# Fitting a nanobody to an Acidobacteriota hydrolase

How can one binder satisfy both a polar strand and a helix that mixes charges with small nonpolar patches? This site on a hydrolase from Acidobacteriota presents both. The starting nanobody pairs its CDR3 loop with the target's N-terminal strand through backbone hydrogen bonds, while CDR1 and CDR2 face the helix.

Target sequence: MASKDNNSRRTIAVDFDGVIADYDGYKGVGVLGAPRGDVRDALALLRAEGWKIVIHTTRGHEEVGEYLRSNLIPHDEINSNSDYRTQGPKPVADVYWDDRAVCYSGDARSDIDRIRAFRTWSGRE

Starting nanobody: QVQLVESGGGSVQAGGSLRLSCAASGSDSGFDEMGWYRQAPGKQRELVAAITKSGGAGYADFVKGRFTISRDNAKNTVYLQMNSLKPEDTAVYYCKAILYTGGSGRYYDAYWGQGTQVTVSS

The two are predicted to dock like this:
């Protein structure tokens, strides 16, 4: 006989290019990088812990959706979070996982130096 | 009524293998996520591996390629193939299943099995 818990979900919003898929620059519609196995494993663990997974991407939903299904990548929604009614396009999440981000430190002056010095996917080789 | 029945535990020498099974019942559509946790005496329960309905699998770092999780959706059964077993893998292994609820899947019910003992002798 199984014991039961009822919970609400925390949400992670995950960038596609440069997190889920390898990315070294835009190469056209339909040109998608190889899936990153460590990211897939991490998402499966988070989902087993009860997280909702929202994919945040500038690419088309059908293209990304097929990629996610065919590569067995856990996800719940793309570019939306239906748990909330918001007027803007940014999906609500508790955490945003993105390879192109600077977290606000509480000191904008120091943050602008990090922004100016930020290295993208092409500078991380 | 949800039931999770683990099997396949037992005693094995270090370097050996075991295959755990967890048969789940009580959901006609199956479970959205299934996985394995373990708990050694005096320690907190820790996640070992998890697998989504679509087959996406994740592993805790200590697994290091030694274990493989899989599932058979038609049988509502999840498996853990454990190879290269070490004495530190000695624990009670629990099956966990998750069913998303609340219409949009905003909530989830988590179900736990009764556990199966794995003992690895040096």
């Amino acid at each position: 006989m199984a014991s039961k818990d009822n919970n609400s979900r925390r949400t992670i919003a995950v960038d596609f290019d440069g997190v889920i898929a390898d990315y070294d620059g835009y190469k056209g519609v339909g040109v998608l990088g190889a899936p990153r196995g460590d990211v897939r494993d991490a998402l499966a663990l988070l989902r087993a812990e009860g997280w909702k997974i929202v994919i945040h991407t500038t690419r088309g939903h059908e293209e990304v959706g097929e990629y996610l299904r065919s590569n067995l990548i856990p996800h719940d929604e793309i570019n939306s979070n239906s748990d909330y009614r918001t007027q803007g396009p940014k999906p609500v999440a508790d955490v945003y996982w993105d390879d192109r981000a600077v977290c606000y430190s509480g000191d904008a002056r120091s943050d602008i130096d990090r922004i100016r010095a930020f290295r993208t996917w092409s500078g991380r080789e | 009524q949800v039931q999770l029945v683990e099997s396949g535990g037992g005693s094995v020498q270090a370097g050996g293998s075991l295959r755990l099974s967890c048969a789940a019942s009580g959901s006609d559509s199956g479970f959205d996520e299934m996985g394995w946790y373990r708990q050694a005496p005096g320690k907190q329960r820790e996640l070992v591996a998890a697998i989504t309905k679509s087959g996406g699998a994740g592993y805790a770092d200590f697994v290091k390629g030694r274990f493989t999780i899989s599932r058979d959706n038609a049988k509502n059964t999840v498996y853990l193939q454990m190879n290269s077993l070490k004495p530190e893998d000695t624990a009670v292994y629990y099956c966990k299943a998750i069913l998303y609820t609340g219409g949009s899947g905003r909530y989830y019910d988590a179900y736990w099995g009764q556990g199966t003992q794995v003992t690895v002798s040096s």

Every structure and outcome here is computed, and nothing has been measured. Residues are numbered sequentially along each chain, without an antibody numbering scheme. Each trial mutates the template, meaning the best nanobody so far.

## Glu33 to Asp, Gly56 to Val, Tyr107 to Phe

Glu33 forms a salt bridge with target Arg47, Gly56 grazes target Ala44, and Tyr107 rests on target Asn7 and Ser8. What happens when they become Asp, Val and Phe?

The calculation favors the combination, which becomes the template. Asp33 and Phe107 keep the old contacts, Val56 reaches target Arg40 and Leu72, and binder Thr52 settles against target Ala44. The added packing may explain the gain, though no mutation is tested alone.

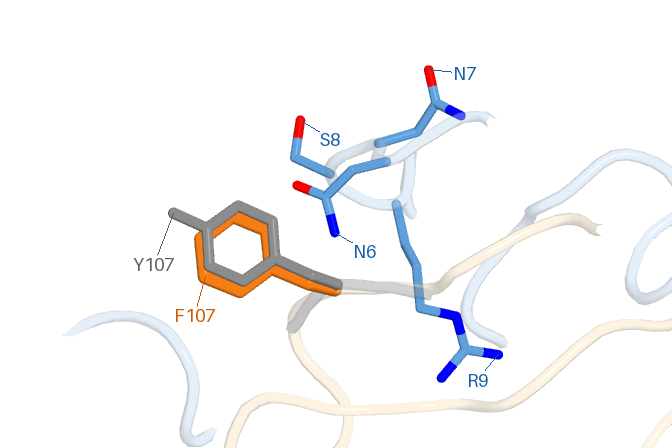
Tyr107 to Phe beside target Asn7 and Ser8, with the old side chain gray, the new one orange and target residues blue. In every panel, a dashed line is a polar contact in that particular model; the text goes by what most predictions agree on, which may be fewer bonds.

## Ser104 to Asn

In CDR3, Ser104 hydrogen-bonds to target Asp83. How does the longer Asn compare?

The calculation is essentially indifferent, and the template stays. Asn104 only brushes target Lys52, Ser82 and Asp83, suggesting that the hydrogen bond contributes little.

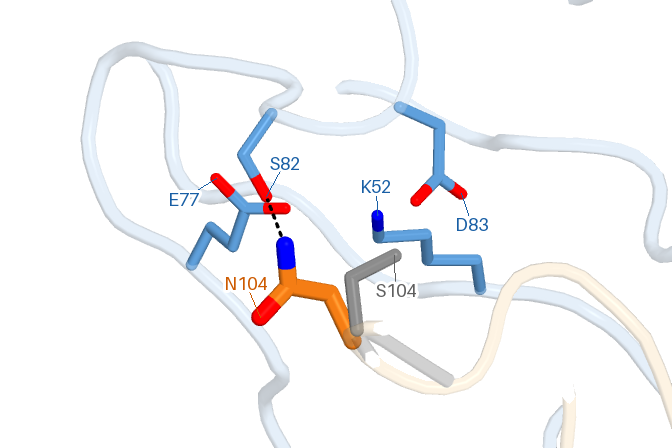
Ser104 to Asn, with target Lys52, Glu77, Ser82 and Asp83.

## Gly58 to Lys, Ile98 to Gln

Gly58 in CDR2 lies lightly against target Asp41, Ala44 and Leu45, while Ile98 in CDR3 presses on target Ala48. How does this helix receive Lys and Gln in their places?

The pair is strongly disfavored, and no reliable complex is predicted. Lysine may crowd the helix, or glutamine may spoil a nonpolar contact.

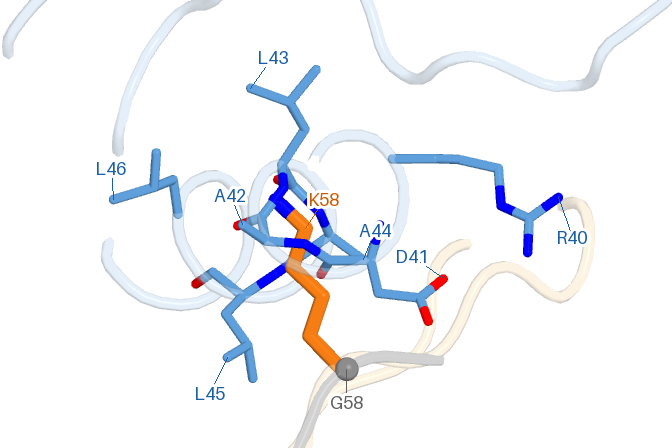
Gly58 to Lys, overlaid on the template's pose near target Asp41, Ala44 and Leu45.

## Thr52 to Trp, Tyr111 to Val

Thr52 in CDR2 contacts target Ala44 and Pro74, and Tyr111 in CDR3 covers target Ala2 and Lys4. What if the first grows to Trp and the second shrinks to Val?

The calculation disfavors this heavily and cannot place the binder with confidence. Either excess bulk at the helix or lost coverage of the strand could be responsible.

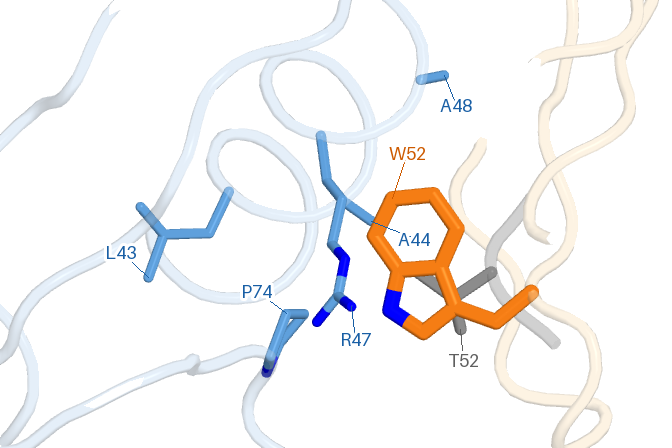
Thr52 to Trp, with target Ala44, Arg47, Ala48 and Pro74.

## Thr52 to Asp, Arg106 to His, Phe107 to Asn

Arg106 pairs its backbone with target Arg9 and leans on target Asp83. Thr52 meets target Ala44 and Pro74, and Phe107 meets target Asn7 and Ser8. What follows from Asp52, His106 and Asn107?

This variant is disfavored by a wide margin, with no dependable binding arrangement. A charge beside nonpolar residues is one plausible cost, and reduced CDR3 packing is another.

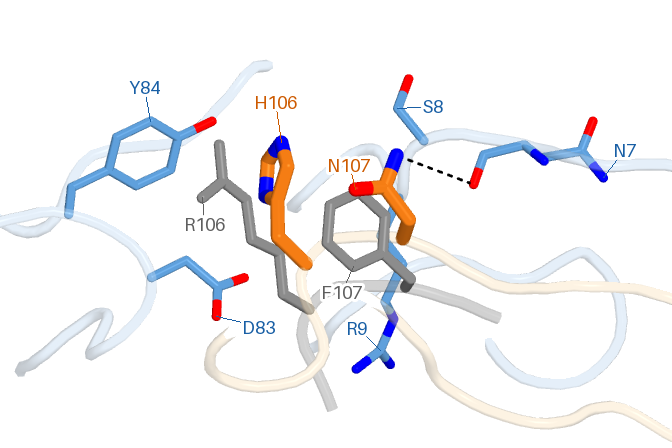
Arg106 to His and Phe107 to Asn, with target Asn7, Ser8, Arg9 and Asp83.

## Phe107 to Asn, Ala110 to Ser, Tyr111 to His

Along the strand, Phe107 covers target Asn7 and Ser8, Ala110 pairs its backbone with target Asp5, and Tyr111 covers target Ala2 and Lys4. How do the more polar Asn, Ser and His fare?

They are sharply disfavored, and the binder's position becomes uncertain. Even a polar strand may need broad aromatic surfaces against it, although the individual effects cannot be separated.

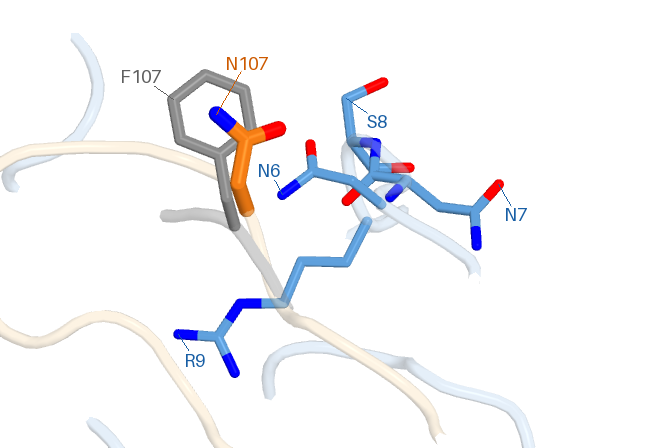
Phe107 to Asn, with target Asn6 through Arg9.

## Tyr108 to His

Tyr108 in CDR3 shares a backbone hydrogen bond with target Asn7 and nestles against target Asn7, Ser8, Arg9 and Gly50. What does exchanging its ring for histidine's do?

This mutation alone is strongly disfavored by the calculation, leaving no trustworthy pose. The smaller, more polar ring probably cannot reproduce tyrosine's packing.

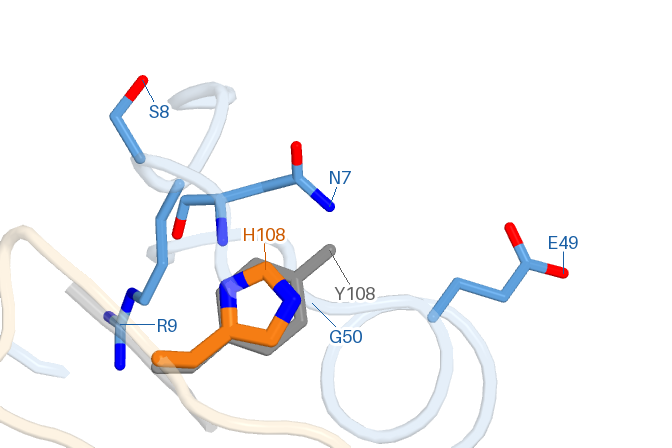
Tyr108 to His, with target Asn7, Ser8, Arg9 and Gly50.

## Ser54 to Gln, Tyr59 to Asp

In CDR2, Ser54 has no consistent partner and Tyr59 only skims target Leu45. What comes of Gln54 and Asp59?

The pair is favored and becomes the template. Gln54 grazes target Leu72, while Asp59 still skims target Leu45. Such faint contacts do not explain the gain.

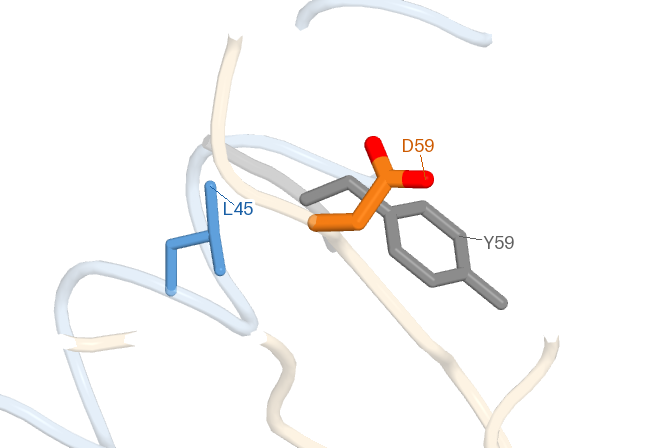
Tyr59 to Asp beside target Leu45.

## Asp59 to Gly, Tyr100 to Ala, Gly105 to Phe

Asp59 brushes target Leu45. In CDR3, Tyr100 lies against target Arg9 and Arg47, hydrogen-bonding to the latter's backbone, and the Gly105 backbone bonds to target Arg9. What if these become Gly, Ala and Phe?

The calculation heavily disfavors the set and yields no convincing complex. Replacing the flexible Gly105 may distort the loop, but the other mutations could also contribute.

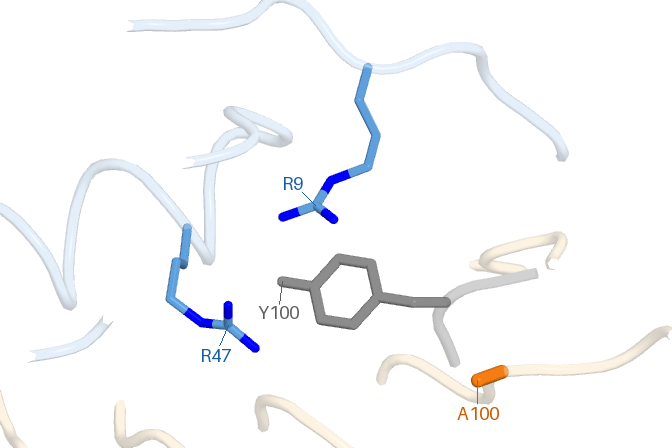
Tyr100 to Ala, overlaid on the template's pose with target Arg9 and Arg47.

## Gly58 to Asp, Ile98 to Phe

Gly58 skirts target Asp41, Ala44 and Leu45, and Ile98 sits on target Ala48. How do an acidic Asp58 and an aromatic Phe98 suit them?

Together they are strongly disfavored, with the binder's placement unresolved. As with lysine, there may be too little room at position 58, and phenylalanine could also overfill its site.

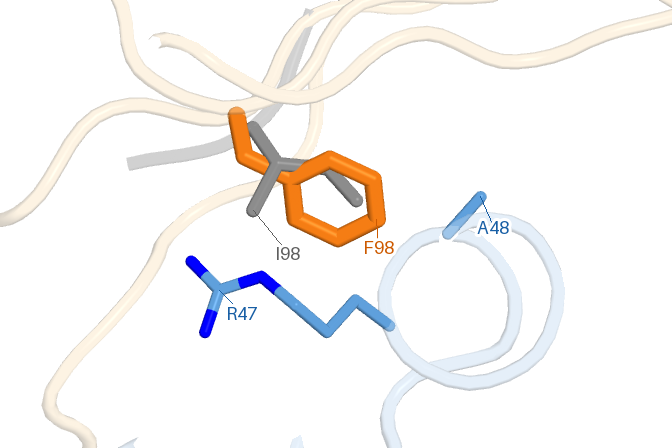
Ile98 to Phe, overlaid on the template's pose with target Arg47 and Ala48.

## Asp33 to Trp, Tyr108 to Ser

Asp33 in CDR1 makes the salt bridge to target Arg47, while Tyr108 spans target Asn7 through Arg9 and Gly50. What results from Trp33 with Ser108?

The variant is steeply disfavored and has no reliable pose. Tryptophan cannot form the salt bridge, and the histidine trial suggests that losing Tyr108 could be damaging enough by itself.

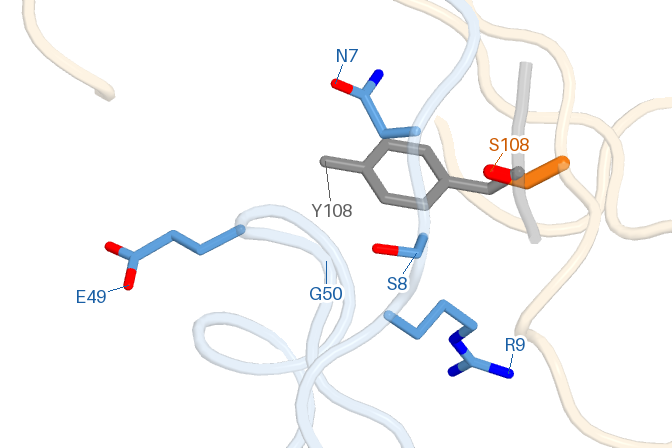
Tyr108 to Ser, overlaid on the template's pose with target Asn7, Ser8, Arg9 and Gly50.

## Asp59 to Ile, Tyr100 to Ser

Asp59 just reaches target Leu45, whereas Tyr100 engages target Arg9 and Arg47. How do Ile59 and Ser100 compare?

The calculation favors them, and both enter the template. Ile59 only grazes target Leu45, and Ser100 scarcely meets target Arg9. Elsewhere, binder Arg106 gains contact with target Tyr84 and binder Tyr108 bonds to the backbone of target Glu49, while binder Ser104 loses its bond to target Asp83. The loop may be settling differently, and the ring at position 100 appears dispensable.

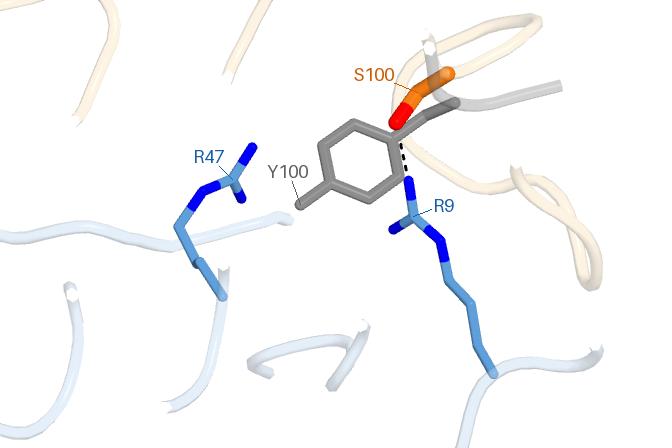
Tyr100 to Ser, with target Arg9 and Arg47.

## Gly58 to Arg

Gly58 still lies just within reach of target Asp41, Ala44 and Leu45. What does a positive arginine do near that aspartate?

It is strongly disfavored by the calculation, and no confident complex emerges. Lys, Asp and Arg here all accompany large losses, so crowding is a likelier cause than the sign of the charge, though only Arg is tested alone.

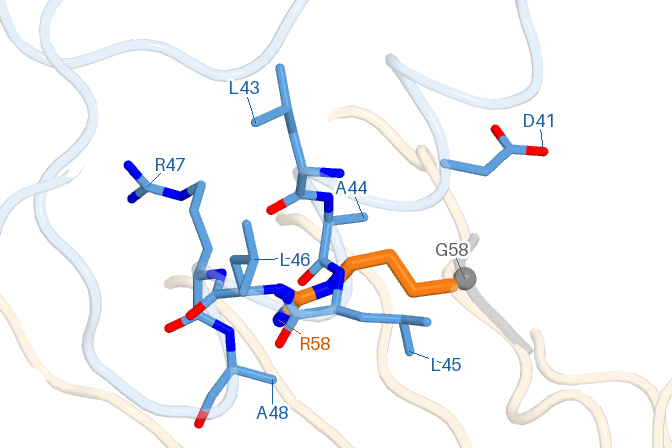
Gly58 to Arg, overlaid on the template's pose near target Asp41, Ala44 and Leu45.

## Ser100 to Ile

Ser100 makes only glancing contact with target Arg9. What changes with a branched, nonpolar isoleucine?

The mutation is favored and joins the template. Ile100 packs against target Arg9, probably benefiting from the hydrocarbon part of that side chain. Binder Ser104 regains its bond to target Asp83, while the recently acquired contacts with target Tyr84 and Glu49 disappear from CDR3.

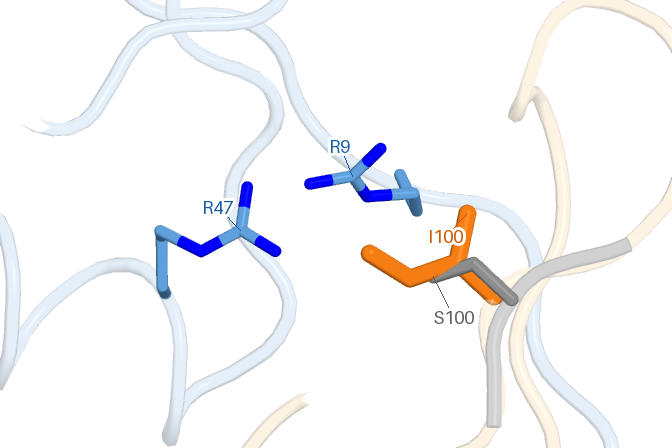
Ser100 to Ile, with target Arg9 and Arg47.

## Ile100 to Gln, Phe107 to His, Tyr108 to Gln

Ile100 rests on target Arg9, Phe107 on target Asn7 and Ser8, and Tyr108 on all of these plus target Gly50. How do Gln, His and Gln serve instead?

The calculation disfavors them by a large margin. Gln100 has no steady partner, although His107 contacts target Asn6 through Ser8. Gln108 keeps the backbone bond to target Asn7 but packs only against target Arg9. Binder Gln54 gains packing on target Leu72, while binder Val56 and Ser104 lose their contacts with target Pro74 and Asp83, respectively. Backbone pairing seems insufficient without the surrounding packing.

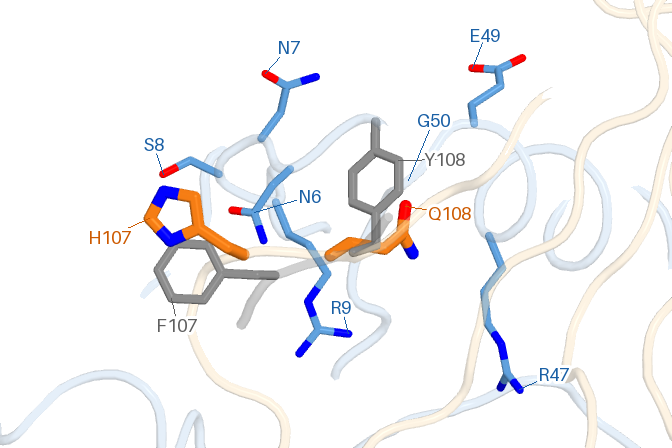
Tyr108 to Gln and Phe107 to His, with target Asn6 through Arg9 and Gly50.

## Phe107 to Tyr

Phe107 lies over target Asn7 and Ser8. What does restoring its original hydroxyl do?

Neither version is clearly favored, so the template keeps Phe. Tyr107 makes the same contacts, suggesting that the ring is what matters and that the first trial's gain comes from its other mutations.

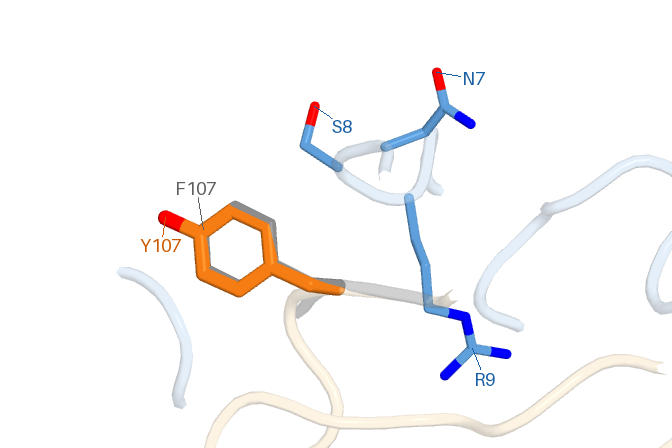
Phe107 to Tyr, with target Asn7, Ser8 and Arg9.

## Gly105 to Pro, Tyr108 to Asn

The Gly105 backbone bonds to target Arg9, and Tyr108 pairs with target Asn7 while covering target Ser8, Arg9 and Gly50 as well. What do a rigid Pro105 and a polar Asn108 bring?

The pair is heavily disfavored. Pro105 keeps its bond, and Asn108 hydrogen-bonds to target Arg9 and the backbone of target Gly50, but tyrosine's packing and strand pairing vanish. Binder Val56, Ile100 and Ser104 also lose contacts with target Pro74, Arg9 and Asp83, respectively. The new hydrogen bonds apparently cannot compensate, though proline may share the blame.

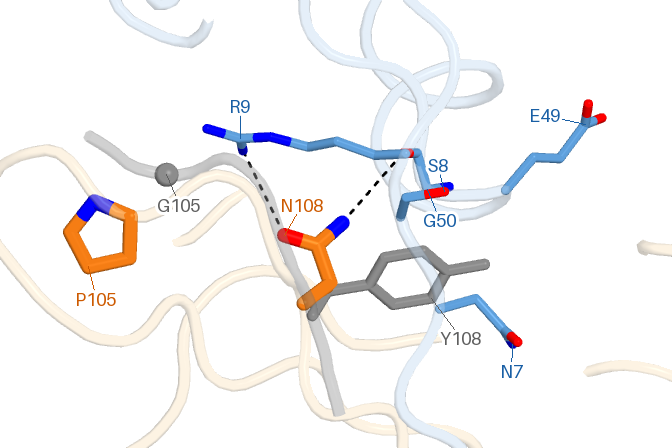
Tyr108 to Asn and Gly105 to Pro, with target Asn7, Ser8, Arg9 and Gly50.

## The resulting nanobody

The best design is the template that emerges from Ser100 to Ile. It differs from the start by Glu33 to Asp, Ser54 to Gln, Gly56 to Val, Tyr59 to Ile, Tyr100 to Ile and Tyr107 to Phe. The calculation strongly favors it over the start and predicts its interface with confidence.

Final sequence: QVQLVESGGGSVQAGGSLRLSCAASGSDSGFDDMGWYRQAPGKQRELVAAITKQGVAGIADFVKGRFTISRDNAKNTVYLQMNSLKPEDTAVYYCKAILITGGSGRFYDAYWGQGTQVTVSS

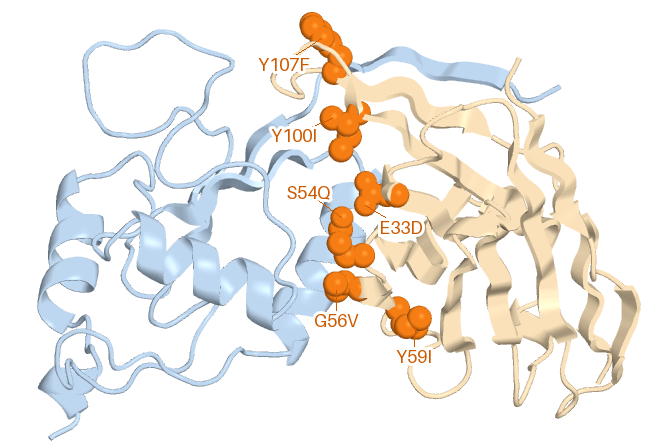
The whole final complex, with the target pale blue, the binder pale orange and side chains that differ from the start as orange spheres.

## What does this target want from a binder?

Along the target's strand, the predictions favor backbone pairing through binder Arg106, Tyr108, Ala110 and Trp112, supported by aromatic side chains. The evidence is clearest for Tyr108, since every variant replacing it is strongly disfavored. Binder position 107 accepts Phe or Tyr, and position 100 does better with Ile than Ser against target Arg9. Binder position 104 tolerates Ser or Asn.

At the helix, the predictions favor keeping binder Gly58, with modest side chains such as Thr52, Val56 and Ile98 supplying the packing. The favored designs also keep an acid at binder position 33 opposite target Arg47. Apart from Gly58, these preferences rest on combined mutations and are less certain, as is the case for keeping binder Tyr111.

Above all, the predictions argue against large or charged side chains at binder position 58, and against trading the aromatic rings along the strand for smaller polar groups.